Biochemist: The target is a pectinesterase inhibitor domain-containing protein from Lupinus.

Target sequence: MNPSTFLSILFTLSLIFISHSSLSASIINFKLYQVVCIQYGIRVSPNIKGCLEALQSDPRIPSAENYIELSIFILEQAIKNSTLSQIFLKNMMKTDPSPAIKECATQDYTGIINAFENALANVLHDPQTAINYLHRDLGYAEGKCSAALKDDPKPYFEVNVLISHVYFYTAVAELSLNHLIDQ

Starting minibinder: SALTPEELGKKLAGVEDKDEFIEIFQSSVREYKKEHYDEDDTLKEKSDKFLKFLSKFSKAYVANGGDKNLFDDPEFFSNLFNEEFMSEFMQ

In silico complex, binder last:
């Protein structure tokens, strides 16, 4: 076999594969987090601007080169946000020790943080298991906090804002993880 | 009828006014949605078709000499895909 013919065939096949390869070829013009925020706008909430601003707050997220990196960076931000929210709630307990605030600040937000951490630990090896933690374990823990707040006669506007951030990070993390499964 | 991604990319590559760019893009995407969403029963399938269109548009726009740095501007990007425009895909 002529060596230059063999190399020509390999080069041609490589170009065809790169040209027709998956998402990486099709997002040369849109960054991964922009695709996720468009999906968020279509499937979850029309607030694409809020999605972009939230994700741009971590400069690693616009720089992500694949959905493994993107999913990791989003989940790390979700953990950071939920941890800061738990600190806020624990401080609120000092001035408002209602049963709802105590439950949210302790077992429920610990469950939220654990669910995000367990999802993060599975991004590389088992993205379906990562999604399952977001659907079942996180959904259960957040649902308990929301139910406890609803049963309390005092409105907790600030806590509902914290919970809305949990919903946001859950949605964008799942959208990113779905790209690893729908290949 | 709706423009193809290649026709849209050529048309938009010559547009210097950002507000004109946004209007032409959004109008063309609305026409594309009308022509293709009659064949689709679910929100997931509709959004997948829309994202596939956007992927083809991005490639055609850059290939026709468009300024890809325009999409790096968060203000331009969010005005292109503003809440009012995007809410139409929730219906």
């Amino acid at each position: 076999m002529n060596p230059s013919t063999f190399l020509s065939i390999l080069f041609t096949l490589s170009l065809i594969f790169i040209s027709h390869s998956s998402l990486s070829a099709s997002i040369i013009n849109f960054k991964l987090y922009q695709v996720v925020c468009i999906q968020y706008g279509i499937r979850v909430s029309p607030n694409i601007k809020g999605c972009l601003e939230a994700l741009q707050s971590d400069p690693r997220i616009p720089s992500a080169e694949n959905y493994i990196e993107l999913s990791i960076f989003i989940l790390e931000q979700a953990i950071k946000n939920s941890t800061l929210s738990q600190i806020f709630l624990k401080n609120m307990m000092k001035t408002d020790p209602s049963p709802a605030i105590k439950e949210c600040a302790t077992q429920d937000y610990t469950g939220i943080i654990n669910a995000f951490e367990n999802a993060l630990a599975n991004v590389l090896h088992d993205p379906q298991t990562a999604i399952n933690y977001l659907h079942r374990d996180l959904g259960y823990a957040e649902g308990k906090c929301s139910a406890a707040l609803k049963d309390d006669p005092k409105p907790y506007f600030e806590v509902n804002v914290l919970i809305s951030h949990v919903y946001f990070y859950t949605a964008v993390a799942e959208l990113s993880l779905n790209h690893l499964i729908d290949q | 009828s709706a423009l193809t991604p290649e026709e849209l990319g050529k048309k938009l590559a010559g547009v210097e006014d950002k507000d004109e760019f946004i209007e032409i893009f959004q109008s063309s995407v609305r026409e594309y949605k009308k022509e293709h969403y009659d064949e689709d029963d679910t929100l997931k399938e509709k959004s997948d078709k829309f994202l596939k269109f956007l992927s083809k548009f991005s490639k055609a726009y850059v290939a026709n000499g468009g300024d890809k740095n325009l999409f790096d501007d968060p203000e331009f990007f969010s005005n292109l895909f503003n809440e009012e425009f995007m809410s139409e895909f929730m219906q």

Structural biologist: All the structures and binding effects here come from computation, not measurement.

Biochemist: What happens when the binder's Phe50 goes to Ala?

Structural biologist: That is predicted to weaken binding greatly. Phe50, in helix 3, lies against the target's Ile38 and Ile42, and the mutant cannot be placed reliably. A methyl group probably covers too little of that hydrophobic surface. The starting design remains the current lead.

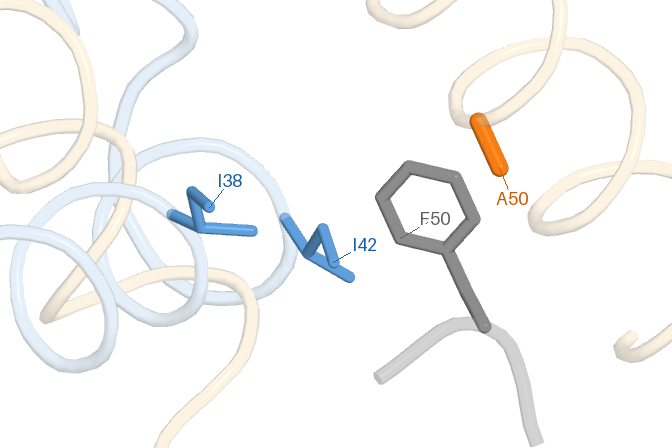
Phe50 to Ala, overlaid on the earlier pose by target Ile38 and Ile42, with the old side chain gray, the new one orange and target residues blue. Throughout, dashed lines are the polar contacts of just the one model drawn; the description keeps to bonds found in a majority of the models.

Biochemist: How about Lys59 to Glu, Phe77 to Met and Ser78 to Ala?

Structural biologist: This design is predicted to bind far more weakly, with an uncertain position. In the current lead, Lys59 only grazes the target, Ser78 meets its Lys49, and Phe77 in helix 4 nestles among its Phe30, Gln34, Ile38 and Leu52. Losing that ring is a plausible cause, but the mutations cannot be separated.

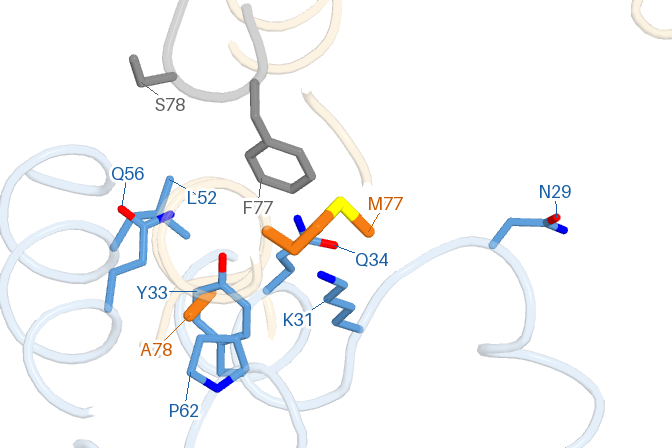
Phe77 to Met and Ser78 to Ala, overlaid on the earlier pose near target Gln34, Leu52 and Gln56.

Biochemist: And Ser47 to Trp, Val62 to Thr and Glu83 to Ile?

Structural biologist: They are predicted to destabilize the complex severely. Ser47 gives up a hydrogen bond to target Arg43 and contact with Ile42, and Val62 its contact with target Asn29; neither replacement holds on to anything. The binder shifts, with position 83 moving from the target's Pro46 and Asn47 to its Gly41 and Ile42. Binder Pro74 and Glu75 reach target Lys49, evidently without compensating.

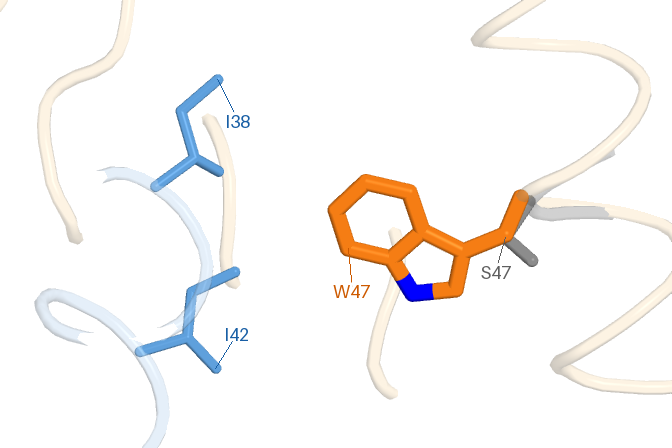
Ser47 to Trp near target Ile38 and Ile42, with the old binder overlaid on the new pose.

Biochemist: What do Leu43 to Ala, Ser58 to Arg and Phe71 to Met do?

Structural biologist: Much weaker binding is predicted, and no dependable arrangement emerges. Leu43 is marginal, but Ser58 sits against the target's Asn29 and Phe30, where arginine may be too bulky. The loop residue Phe71 also rests on target Phe30, an aromatic pairing that methionine cannot reproduce. Any of these could contribute.

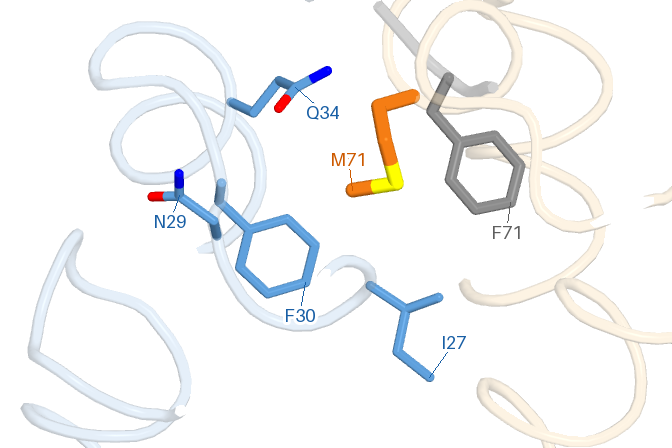
Phe71 to Met, with target Ile27, Asn29, Phe30 and Gln34.

Biochemist: Suppose Leu43 goes to Val, Lys44 to Arg and Val62 to Thr.

Structural biologist: The design is predicted to bind much more weakly. It docks differently, with Val43 against target Pro3, whereas Leu43 skims the target's Ile42 and Arg43. Position 44 leaves target Arg43, and position 62 leaves target Asn29. Such modest contacts hardly explain so large an effect.

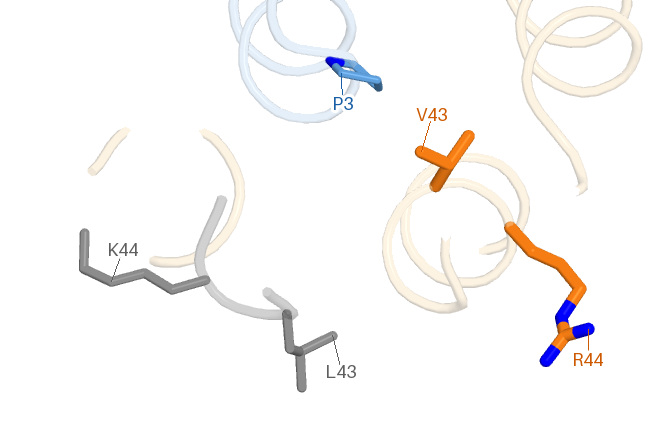
Leu43 to Val and Lys44 to Arg near target Pro3, with the old binder overlaid on the new pose.

Biochemist: What about Ser47 to Ile, Leu51 to Tyr and Glu83 to Trp?

Structural biologist: Together they are predicted to weaken binding sharply, leaving the docking unresolved. Isoleucine lacks the hydroxyl that Ser47 offers target Arg43. Leu51 fits against the target's Ile38 and Gln39, and Glu83 against its Pro46 and Asn47, so the larger rings may crowd those sites.

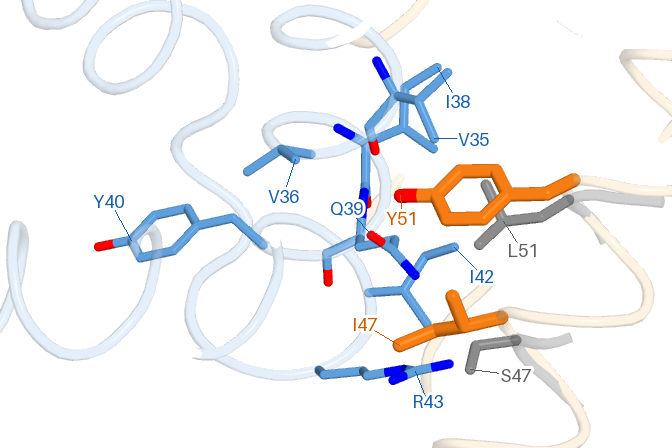
Leu51 to Tyr and Ser47 to Ile, overlaid on the earlier pose near target Ile38, Gln39, Ile42 and Arg43.

Biochemist: And Ser55 to Pro, Lys59 to His and Phe81 to His?

Structural biologist: The complex is predicted to be strongly destabilized, with no trustworthy geometry. Ser55 hydrogen-bonds to the backbone of target Ser26; proline removes that hydroxyl and could kink helix 3. Phe81 covers the target's Phe30 and Ile38, which probably suit polar histidine less well. Lys59 has little contact to lose.

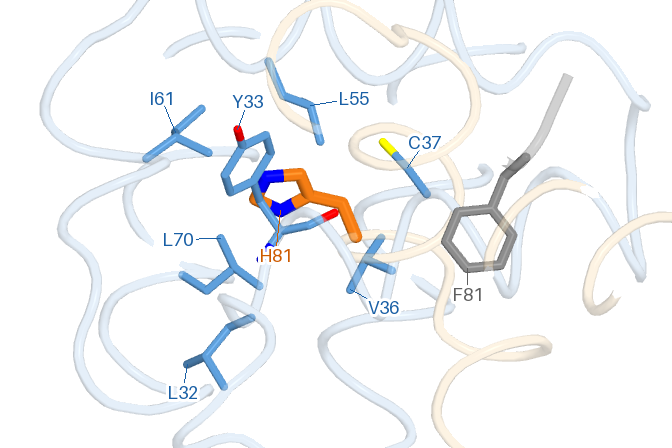
Phe81 to His, overlaid on the earlier pose near target Leu32, Tyr33 and Val36.

Biochemist: What does Lys44 to Arg do alone?

Structural biologist: It is predicted to weaken binding greatly, and the binder's placement becomes unclear. Lys44 only brushes target Arg43 and the charge is unchanged, so the contacts offer no explanation. This mutation might account for much of the loss in the earlier design containing it.

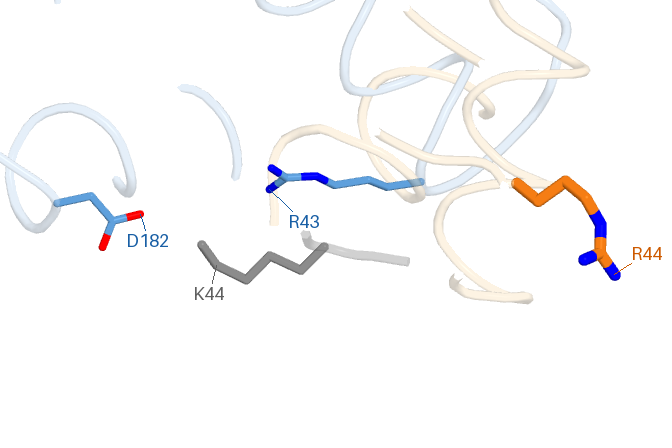
Lys44 to Arg, overlaid on the earlier pose near target Arg43 and Asp182.

Biochemist: How does Phe89 to Ile fare?

Structural biologist: It is predicted to strengthen binding, and becomes the current lead. Phe89, in helix 5, leans on target Ile42, whereas Ile89 has no consistent partner in this model. Binder Leu43 now settles against Ile42, and binder Pro74 loses target Gln56. The smaller side chain may let the helices adjust, though the contacts do not clearly explain the gain.

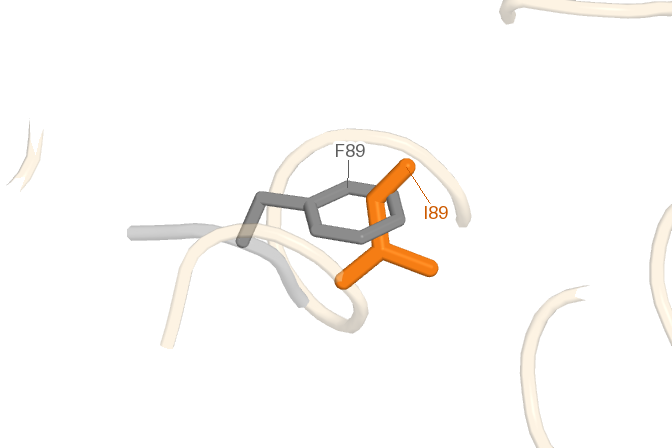
Phe89 to Ile, with the old binder overlaid on the new pose and no target residue close enough to draw.

Biochemist: With Ile89 in place, what of Phe71 to Tyr, Phe77 to Lys and Phe81 to Glu?

Structural biologist: That design is predicted to bind far more weakly and has no convincing fit. Between them, these rings cover the target's Phe30, Ile38, Ile48 and Leu52. Burying charges against such greasy side chains is probably costly, although Tyr71 cannot be judged separately.

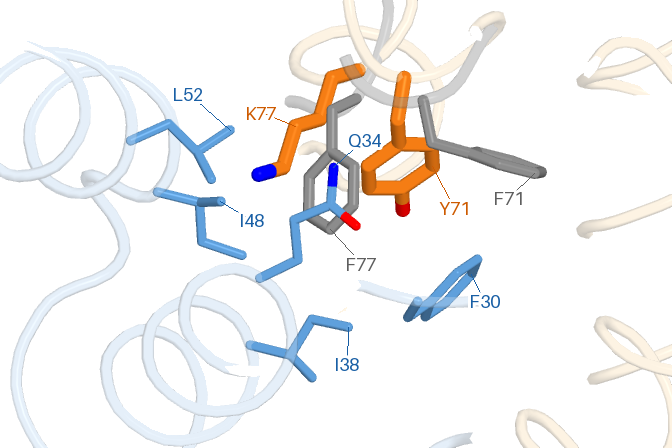
Phe77 to Lys and Phe71 to Tyr, overlaid on the earlier pose near target Phe30, Ile38, Ile48 and Leu52.

Biochemist: And Met90 to Tyr?

Structural biologist: It is predicted to destabilize the complex greatly. Met90 lies on target Ile42, and with tyrosine the binder finds no reliable position. Perhaps the stiff ring cannot be accommodated alongside its present neighbors, binder Met86 and Ile89.

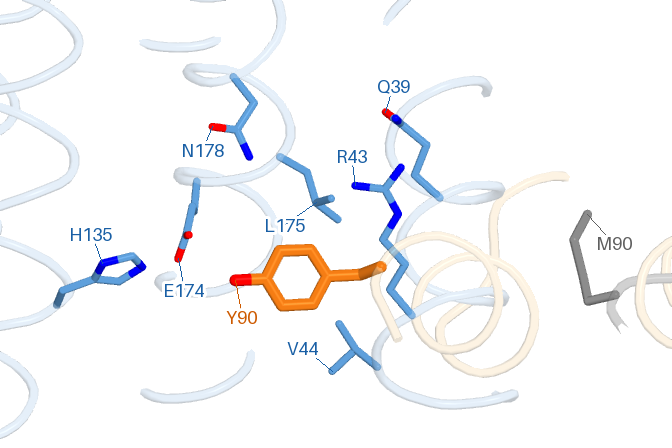
Met90 to Tyr, overlaid on the earlier pose near target Gln39, Arg43 and Val44.

Biochemist: What follows from Pro74 to Ser?

Structural biologist: Tighter binding is predicted, so the current lead now carries Ser74 and Ile89. Pro74, in helix 4, touches target Leu52, while serine hydrogen-bonds to target Gln56, a likely source of the gain. Helix 3 also resettles: binder Leu43, Lys44 and Ser47 gather against target Arg43, as that helix gives up some contact with the target's Ile42, Phe30 and Asn29.

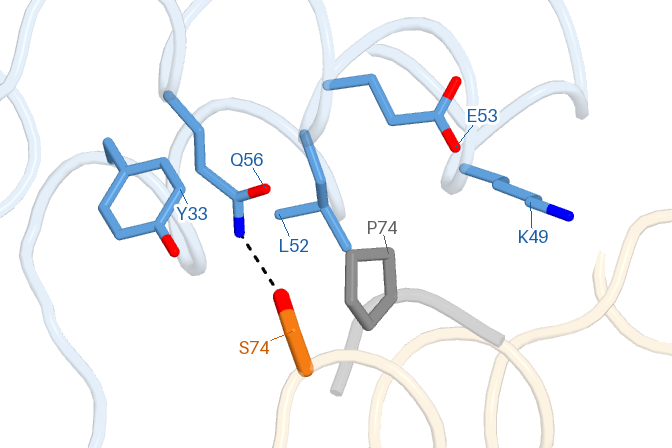
Pro74 to Ser, with target Lys49, Leu52, Glu53 and Gln56.

Biochemist: What about Met86 to Leu, Ile89 back to Phe, and Met90 to Tyr?

Structural biologist: The combination is predicted to stabilize the complex, and becomes the current lead. Tyr90 keeps methionine's contacts with the target's Ile42 and Pro46 and adds hydrogen bonds to the backbone of its Gly41, Val44 and Ser45. Leu86 retains target Gly41, Pro46 and Ile48 but releases Ile42, which position 89 touches both before and after. Binder Leu54 also picks up target Phe30, and binder Phe77 target Ile48.

Tyr90 alone was unfavorable in an earlier background, so its value seems to depend on context. Leu86 may make room for it, but no mutation can take sole credit.

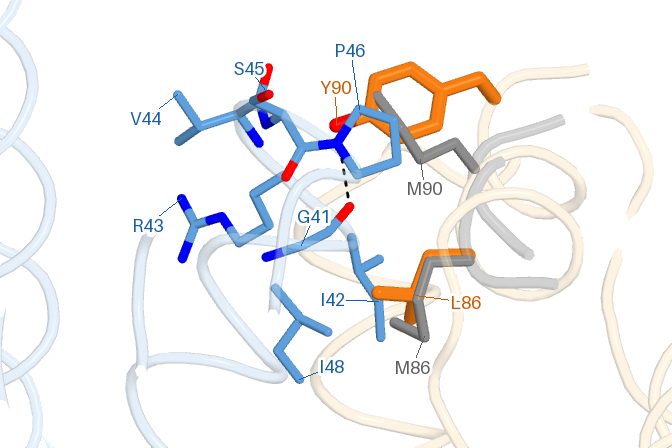
Met90 to Tyr and Met86 to Leu, with target Gly41, Ile42, Val44, Ser45, Pro46 and Ile48.

Biochemist: What happens with Phe77 to Ala?

Structural biologist: This is predicted to weaken binding. The ring spans the target's Phe30, Gln34, Ile38, Ile48 and Leu52, while alanine scarcely reaches Gln34 and Leu52. Binder Ser74 also loses its hydrogen bond to target Gln56, suggesting that the ring both fills a hydrophobic hollow and steadies helix 4.

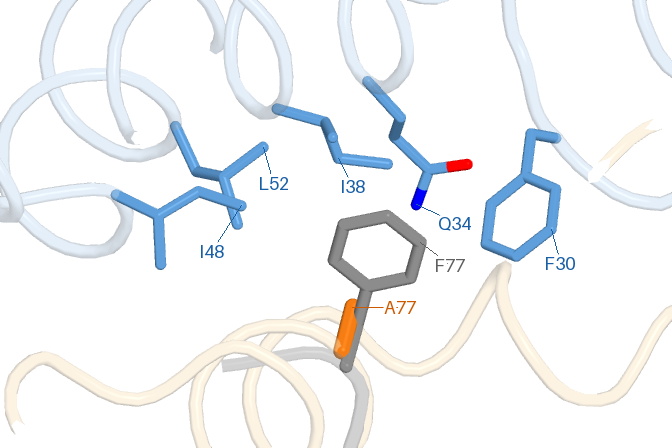
Phe77 to Ala, with target Phe30, Gln34, Ile38, Ile48 and Leu52.

Biochemist: And Lys52 to Met, Leu86 to Thr and Phe89 to Leu?

Structural biologist: The design is predicted to bind far more weakly. Binder position 52 stays out of steady contact either way. Thr86 keeps only target Ile48, and Leu89 lets go of target Ile42. The binder shifts, separating its Leu54 from target Ile27 and its Phe77 from target Ile48, and breaking its Ser58 hydrogen bond to the target's Ile28 backbone. Thinner packing under helix 5 may be responsible.

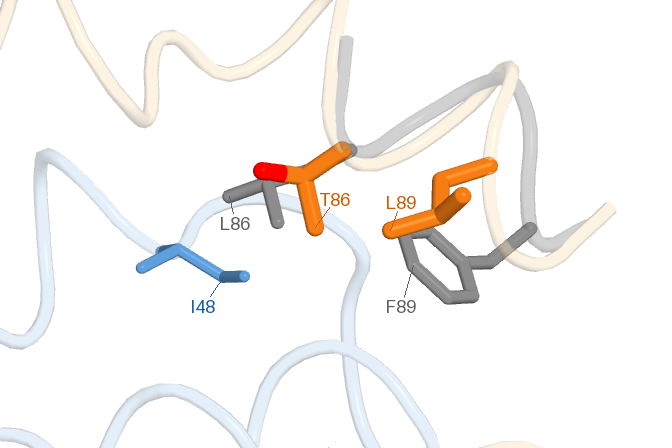
Leu86 to Thr and Phe89 to Leu near target Ile48, with the old binder overlaid on the new pose.

Biochemist: Which design comes out best overall?

Structural biologist: The current lead, with Ser74, Leu86 and Tyr90, and Phe89 restored. It is predicted to bind far more tightly than the starting design, with a confidently modelled interface.

Final sequence: SALTPEELGKKLAGVEDKDEFIEIFQSSVREYKKEHYDEDDTLKEKSDKFLKFLSKFSKAYVANGGDKNLFDDSEFFSNLFNEEFLSEFYQ

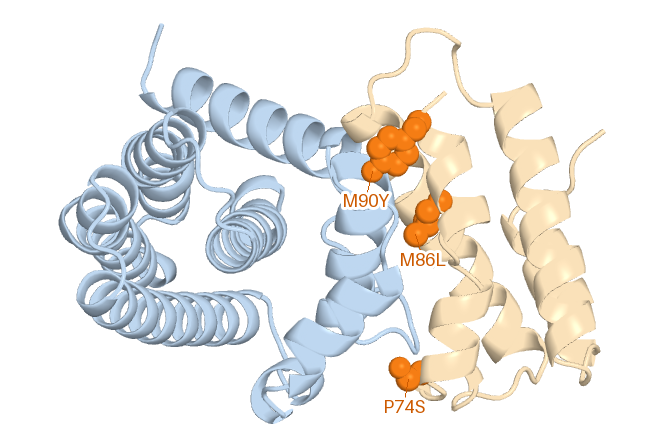
The final complex, with the target pale blue, the binder pale orange and side chains that differ from the start as orange spheres.

Biochemist: So what does this target want from a binder?

Structural biologist: The predictions favor broad hydrophobic cover of its Phe30, Ile38, Ile42, Ile48 and Leu52. Binder Phe50 and Phe77 have the most direct support, with Leu54, Phe71 and Phe81 completing the patch. Around it, they favor well-placed polar groups: binder Ser74 for target Gln56, Ser58 for the target's Ile28 backbone, and Asp72 in a salt bridge with target Lys31. In helix 5, they favor Tyr90 reaching the target backbone at Gly41, Val44 and Ser45, when accompanied by Leu86 and Phe89.

They disfavor shrinking the binder's central rings and, for unclear reasons, arginine at its position 44. Charges in the hydrophobic patch, proline within helix 3 and bulky replacements at binder positions 47, 51 and 58 also look best avoided, though that evidence comes only from combined mutations.